# Nanobody variants against a methyltransferase DNA-binding domain protein

The target was a methylated-DNA-[protein]-cysteine S-methyltransferase DNA binding domain-containing protein from Actinomycetota.

Target sequence: MTPAPPGFHPHPDPTDLTPFQQAVVGVVTTLRKGEVATYAEVADDAGHPGAGQAVANVLRRVPDLPWWRVVPAGGRLYRTHAPTQAPLLRAEGVELTEDTTGRLHVDVG

Starting nanobody (numbered sequentially, not by an antibody scheme): QVQLVESGGGMVQPGGSLRLSCAASGFTESSYVMSWVRRAPGKGPEWVSDISQDDSNIWYADSVKGRFTISRDNAKNTLYLQMNSLKPEDTALYYCARIDPRGPPGKDHWGQGTQVTVSS

Modelled complex:
């Protein structure tokens, strides 16, 4: 099965989410316009340190989450996501910088 | 159906000006984040400018800052890119794009592009 892009999934019934998936949804939905978190930070706040990849999977499966507000460690956007993610972040007032390889970064502090 | 049609390209001498238009149909363009992107010969796509849904945030690539201005005309459902002080490096096919957070990444709506050629 080909992985679906972030934010686009068959719509699971919200009542079918596992406790982990519900925790991730809870954390991600608290991110406000202009705020960003790393996958690792979301995993930590959801009570599952080290589960950053599993967070990414939740963002791929659960629709209508502000997925663009969640970034990799160091803030370096994935090349596959950046064409959509960068404009969304900029529209929220988030500054992006380009490194020497042409990759876009968000300052995660 | 969603359509974006770019126009206003052409040939111009260095230091000249052009205004690109992106006519939108099938949706209200001011309700979306919109972008201008360009592709120079032999190069990949290069971001030029973004404008937020309510025009509150506007961004430019460093290479065009101070020379290019993005704007909207809500009455005409049209996005513009005013390009001043054009350089040969600005030669490219220019596209406008609608950015949709609910659509798949990489499947944003694009127009056909309009060619800008700045002759040295």
């Amino acid at each position: 099965m080909t992985p679906a892009p972030p934010g686009f999934h068959p719509h699971p019934d919200p009542t079918d989410l596992t406790p982990f998936q519900q925790a991730v949804v809870g954390v991600v939905t608290t991110l406000r316009k202009g705020e960003v978190a790393t996958y690792a930070e979301v995993a930590d706040d959801a009570g599952h340190p080290g589960a950053g990849q599993a967070v990414a999977n939740v963002l791929r499966r659960v629709p209508d989450l502000p997925w663009w507000r969640v970034v990799p460690a160091g803030g370096r956007l994935y090349r596959t996501h950046a064409p959509t993610q960068a404009p969304l972040l900029r529209a929220e007032g988030v500054e992006l910088t380009e490194d020497t390889t042409g990759r876009l970064h968000v300052d995660v502090g | 159906q969603v359509q974006l049609v770019e126009s206003g390209g052409g040939m111009v001498q260095p230091g000249g000006s052009l205004r690109l238009s992106c006519a939108a149909s099938g949706f209200t363009e001011s309700s979306y984040v919109m972008s201008w992107v360009r592709r120079a010969p032999g190069k990949g796509p290069e971001w030029v400018s973004d404008i937020s849904q309510d025009d509150s945030n506007i961004w430019y690539a460093d290479s065009v800052k101070g020379r290019f201005t993005i704007s909207r005309d809500n009455a005409k459902n049209t996005l513009y890119l005013q390009m001043n002080s054009l350089k040969p490096e600005d030669t490219a096919l220019y596209y406008c794009a609608r950015i949709d957070p609910r659509g798949p990444p990489g499947k944003d709506h694009w127009g056909q592009g309009t060619q800008v050629t700045v002759s040295s």

The structures and the effects on binding are all computational predictions and have not been tested by experiment.

## Step 1: R102→N

The CDR3 swap R102→N ranked far lower than the starting design, which remained the parent. The arginine had only grazed target D64, yet with asparagine the nanobody could not be placed reliably. A long, positive side chain near that acid may have helped, but so faint a contact does not explain the size of the drop.

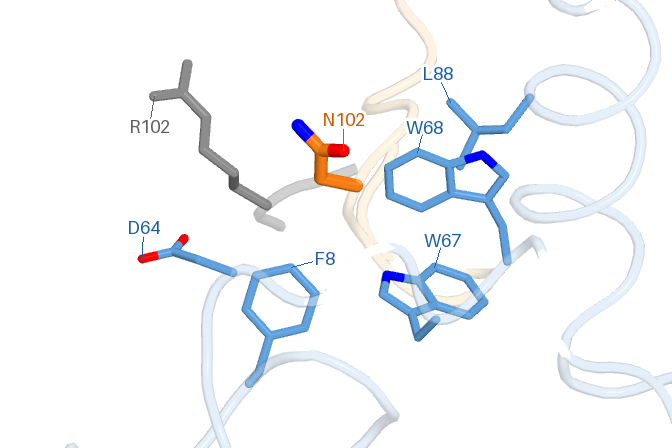
R102→N laid onto the parent's pose, with the old side chain gray, the new one orange and target F8, D64, W67, W68 and L88 blue. In every panel, a dashed line is a polar contact in that particular model; only those that persist from model to model count as bonds in the text.

## Step 2: G103→Y

G103→Y, also in CDR3, was predicted to boost binding greatly and became the parent. Glycine had made no lasting contact, whereas tyrosine hydrogen-bonded to target H11 and lay against V62 and P63.

Nearby, binder R102 gained a salt bridge and a backbone-to-backbone hydrogen bond with target D64, and binder P104 reached target L59. Binder P105 left target W67, while binder G106 and D108 lost their hydrogen bonds to target T84. The benefit probably reflected both the added ring and a reseating of the loop.

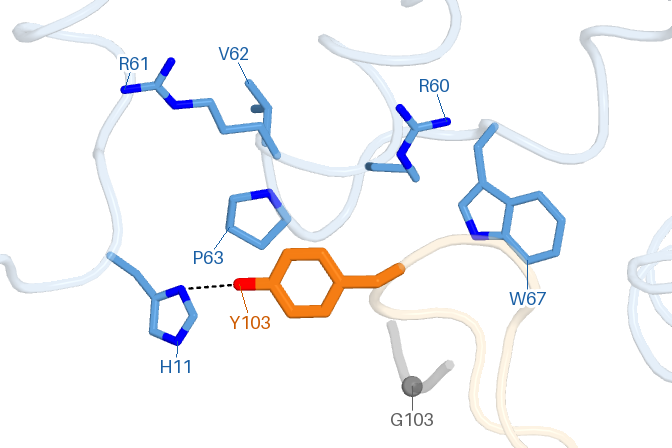
G103→Y with target H11, V62, P63 and W67, the earlier binder laid onto the new pose.

## Step 3: Y103→T

Predicted binding was reduced by Y103→T, and the parent kept its tyrosine. Threonine still touched target P63 but gave up V62 and the hydrogen bond to H11. It too carries a hydroxyl, but was presumably too short to reach the histidine.

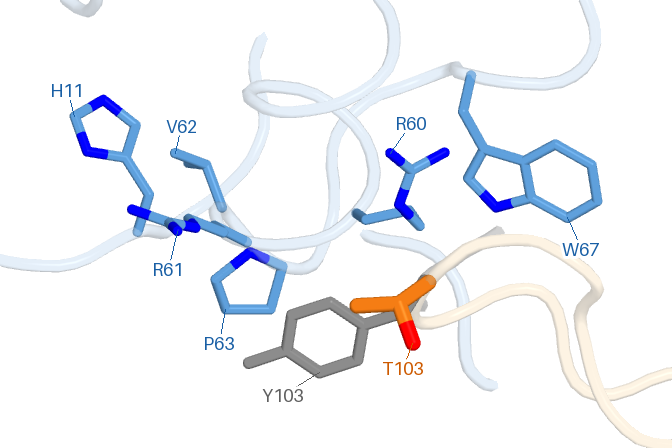
Y103→T beside target H11, V62, P63 and W67.

## Step 4: Y103→P

Y103→P was predicted to be severely damaging and was dropped. The tyrosine's contacts with target H11, V62 and P63 gave way to a complex with no dependable geometry. Proline removes the aromatic ring and restricts the backbone, which may be why it fared worse than threonine.

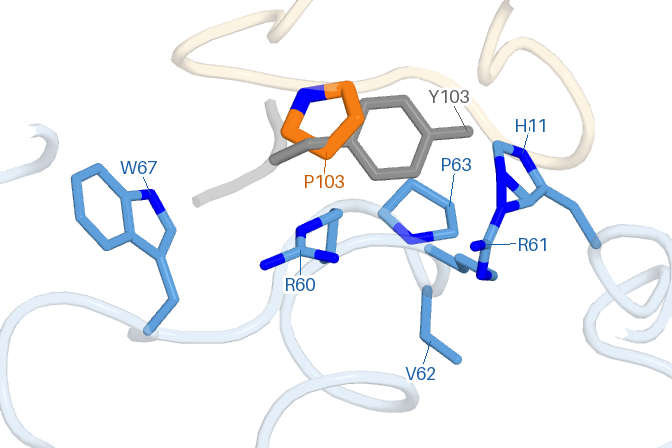
Y103→P near target H11, V62 and P63.

## Step 5: D50→F

With D50→F in CDR2, the nanobody was expected to be a weaker binder, so aspartate stayed. It had rested on target P87 and formed a salt bridge with R90. Phenylalanine touched both but could not pair with the charge. Binder W47 also left target R90, and binder W59 lost its hydrogen bond to that residue's backbone. Nonpolar bulk seemed a poor substitute for the ion pair.

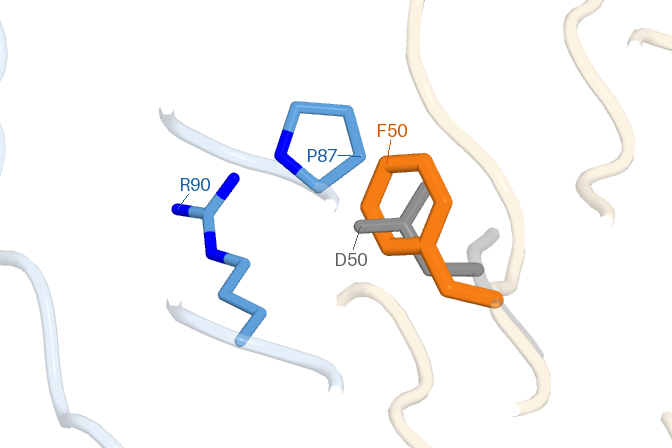
D50→F facing target P87 and R90.

## Step 6: N57→W

The CDR2 variant N57→W ranked lower than the parent and was set aside. Asparagine had touched target A91 and hydrogen-bonded to its backbone. Tryptophan spread over A91, E92 and G93 without that bond, while binder W59 lost target G93 and its own bond to the R90 backbone. The new ring may have competed with its neighbor for space.

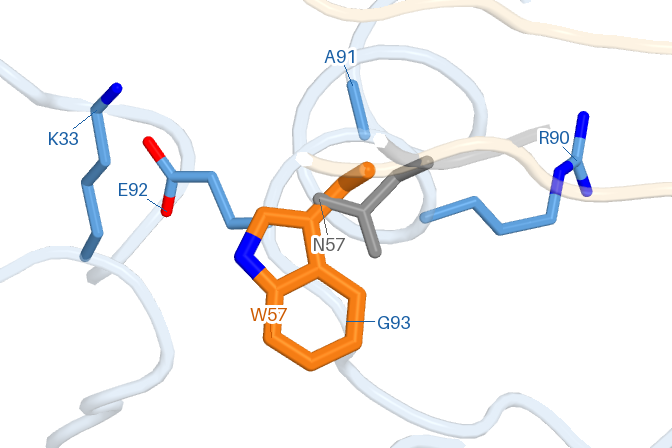
N57→W with target K33, R90, A91, E92 and G93.

## Step 7: K107→F

K107→F in CDR3 was predicted to diminish binding sharply and was not kept. Lysine had made only glancing contact with target T84, and the variant had no trustworthy placement. The contacts leave this result unexplained, though a change in the loop's charge or shape is possible.

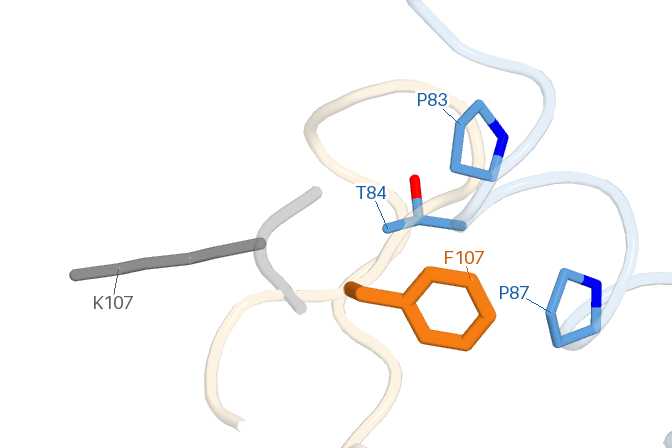
K107→F laid onto the parent's pose, near target P83, T84 and P87.

## Step 8: V33→I

In CDR1, V33→I ranked far lower, leaving the parent as it was. Valine had sat against P87 and A91 on a target helix, and no convincing complex emerged with isoleucine. Both side chains are nonpolar and branched, and they differ by a single carbon, which suggests there was little room to spare.

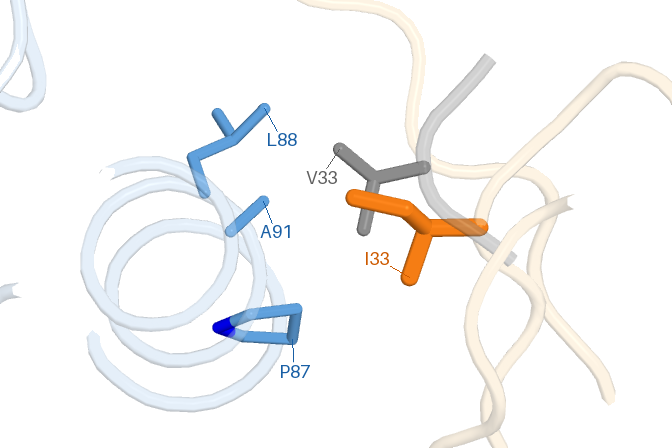
V33→I opposite target P87, L88 and A91.

## Step 9: N57→V

N57→V was predicted to be tolerated, ranking about level with the parent without replacing it. Valine kept the contact with target A91 but not the backbone hydrogen bond, and binder V33 picked up target L88. Binder W59 lost the same contacts as in step 6, so those losses and the missing A91 bond cannot alone explain the tryptophan result. Size probably mattered more here than hydrogen bonding.

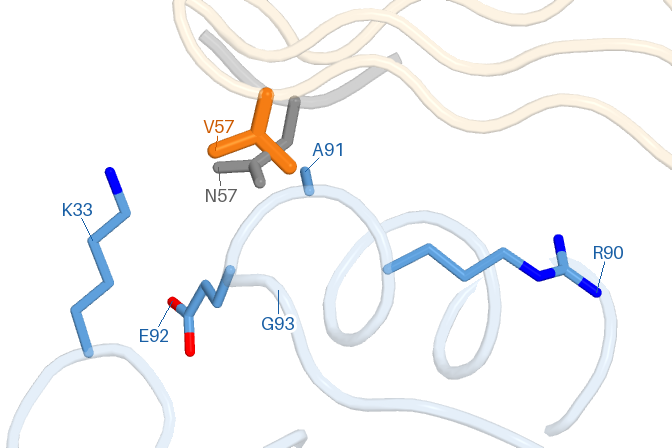
N57→V alongside target R90, A91, E92 and G93.

## Step 10: Q53→L

Predicted binding was greatly reduced by the CDR2 swap Q53→L, and glutamine was retained. It had only brushed target A91, yet the leucine variant's position on the target was uncertain. This edge of the interface may prefer a polar residue, but the contacts offer no clear cause.

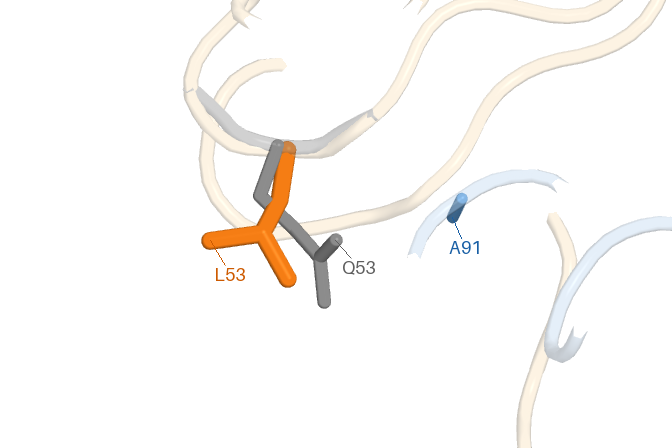
Q53→L laid onto the parent's pose, with target A91.

## Step 11: P104→F

Predicted binding was improved by the CDR3 swap P104→F, which was carried forward. Phenylalanine preserved proline's contacts with target L59, R60 and W67 and extended to H81, although binder Y103 slipped off target V62. The larger ring likely covered this patch better, since leucine, the arginine stem and aromatic side chains all offer surfaces that suit it.

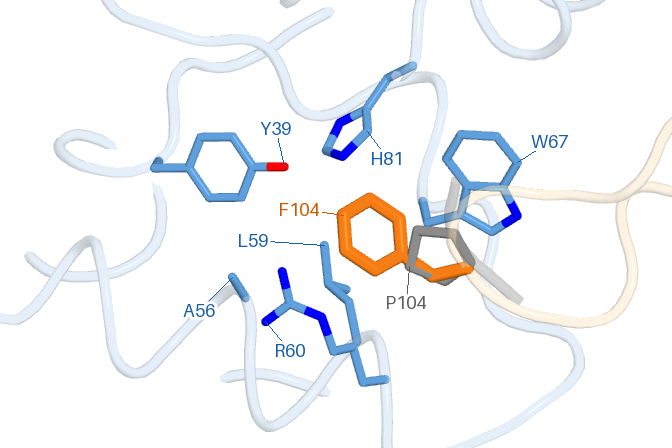
P104→F among target Y39, A56, L59, R60, W67 and H81.

## Step 12: F104→N

F104→N ranked lower than the new parent, so phenylalanine stayed. Where the ring had met target L59, R60, W67 and H81, the small, polar asparagine held no consistent contact. Binder R102 also lost its salt bridge and backbone bond with target D64, suggesting that packing at position 104 helped hold the nearby loop in place.

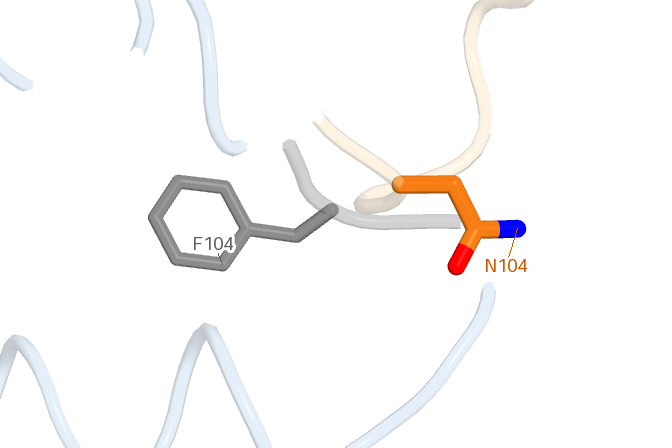
F104→N, with the parent laid onto the variant's pose.

## Step 13: D108→I

D108→I in CDR3 was predicted to be advantageous, and this variant became the parent. Aspartate had been leaning on target T84 without the hydrogen bond it made in the starting design. Isoleucine contacted both P83 and T84. A nonpolar side chain plausibly suited the proline ring and threonine methyl better than an unpaired charge, which is costly to shield from water.

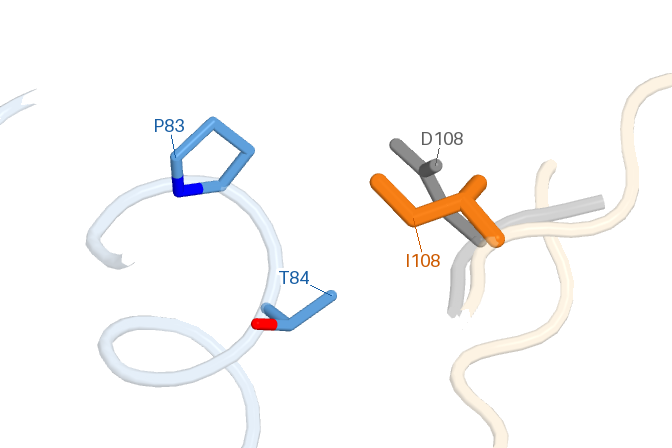
D108→I next to target P83 and T84.

## Step 14: S52→L

The CDR2 swap S52→L was expected to give a weaker binder and was not adopted. Serine had touched target A91, and leucine added K33. However, binder W59 lost target G93, V94 and its hydrogen bond to the R90 backbone. As with tryptophan at position 57, the extra bulk appeared to disturb more than it contributed.

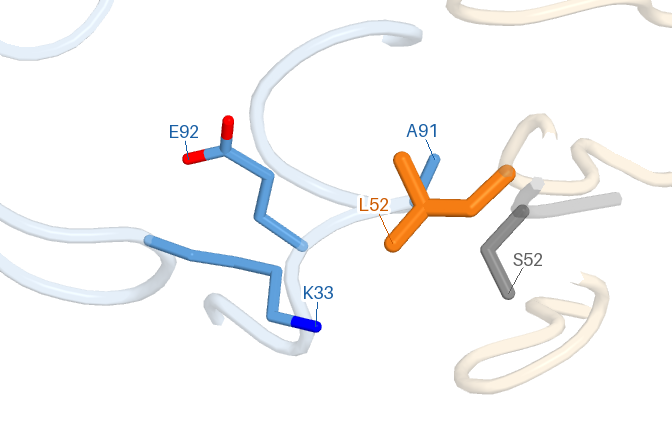
S52→L near target K33, A91 and E92.

## Step 15: Y103→T

Y103→T, made this time in the parent carrying F104 and I108, left predicted binding essentially unchanged, and tyrosine was kept. By now the ring contacted only target P63, without H11 or V62, while threonine skimmed P63 and W67. There was apparently less to lose than in step 3, showing how a swap's effect can depend on the rest of the design.

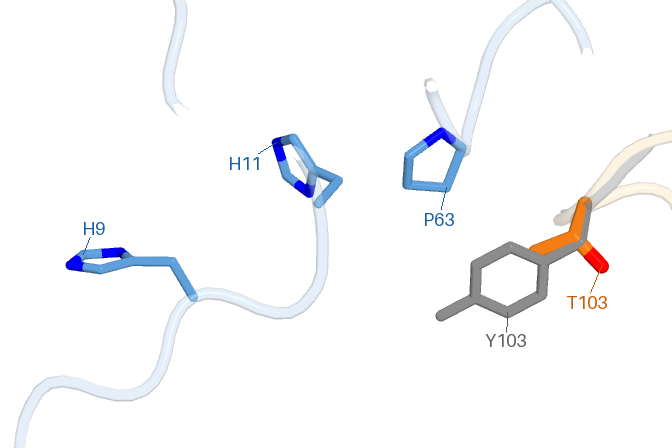
Y103→T with target H9, H11 and P63.

## Step 16: R102→T

R102→T ranked about the same as the parent and was not carried forward. Threonine gave up the salt bridge and packing with target D64 but kept the backbone-to-backbone hydrogen bond, so the charge seemed dispensable here. Asparagine in step 1 had been tried in a loop that lacked this bond and the later swaps, so either the residue or the background could account for the contrast.

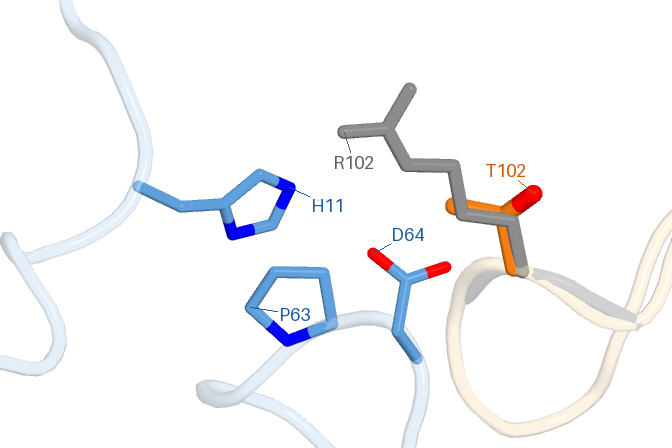
R102→T beside target H11, P63 and D64.

## Step 17: P101→W

In CDR3, P101→W was predicted to be tolerated, with no clear gain, and the parent stood. Like proline, tryptophan contacted target W68 and L88 and hydrogen-bonded through its backbone to W67. It also reached target D64. The site seemed to have room for a large ring without rewarding it.

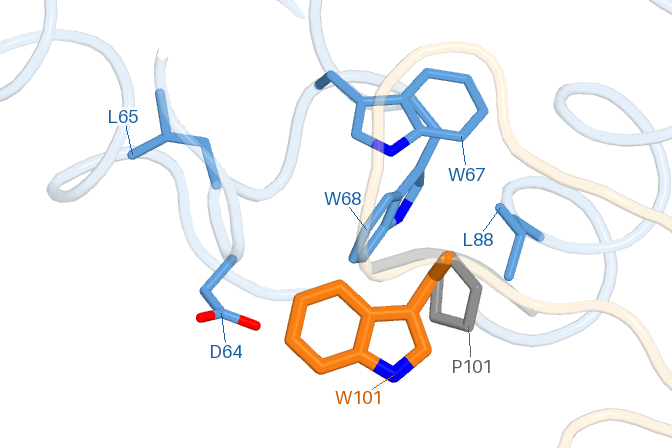
P101→W among target D64, L65, W67, W68 and L88.

## Final design

The best design overall combined G103→Y + P104→F + D108→I. It ranked far higher than the start, and its interface was modeled with confidence.

Final sequence: QVQLVESGGGMVQPGGSLRLSCAASGFTESSYVMSWVRRAPGKGPEWVSDISQDDSNIWYADSVKGRFTISRDNAKNTLYLQMNSLKPEDTALYYCARIDPRYFPGKIHWGQGTQVTVSS

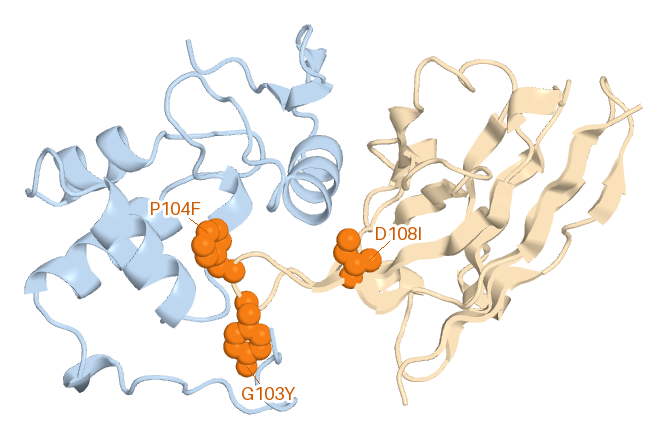
The whole final complex, with the target pale blue, the binder pale orange and the side chains from G103→Y + P104→F + D108→I as orange spheres.

## What the target wants from a binder

The predictions favored nonpolar contact from CDR3: an aromatic ring at binder position 104 against target L59, R60, W67 and H81, and an aliphatic side chain at 108 against target P83 and T84. Tyrosine at 103 was much preferred to glycine, although threonine matched it once F104 and I108 were present. Positions 101 and 102 bonded through their backbones to target W67 and D64, and in the final background accepted tryptophan and threonine, respectively.

At the target helix bearing P87, R90 and A91, the models favored an acid at binder position 50 to pair with R90, valine at 33, and compact residues at 52 and 57. Binder W47, W59 and I99 also lined this region but were never varied.

The swaps predicted to be damaging, and so best avoided, were added bulk at binder positions 33, 52 or 57, phenylalanine in place of D50, proline at 103 and a small polar residue at 104. Hydrophobic replacements for binder Q53 and K107 also ranked far lower, so a residue with little target contact was not necessarily free to change.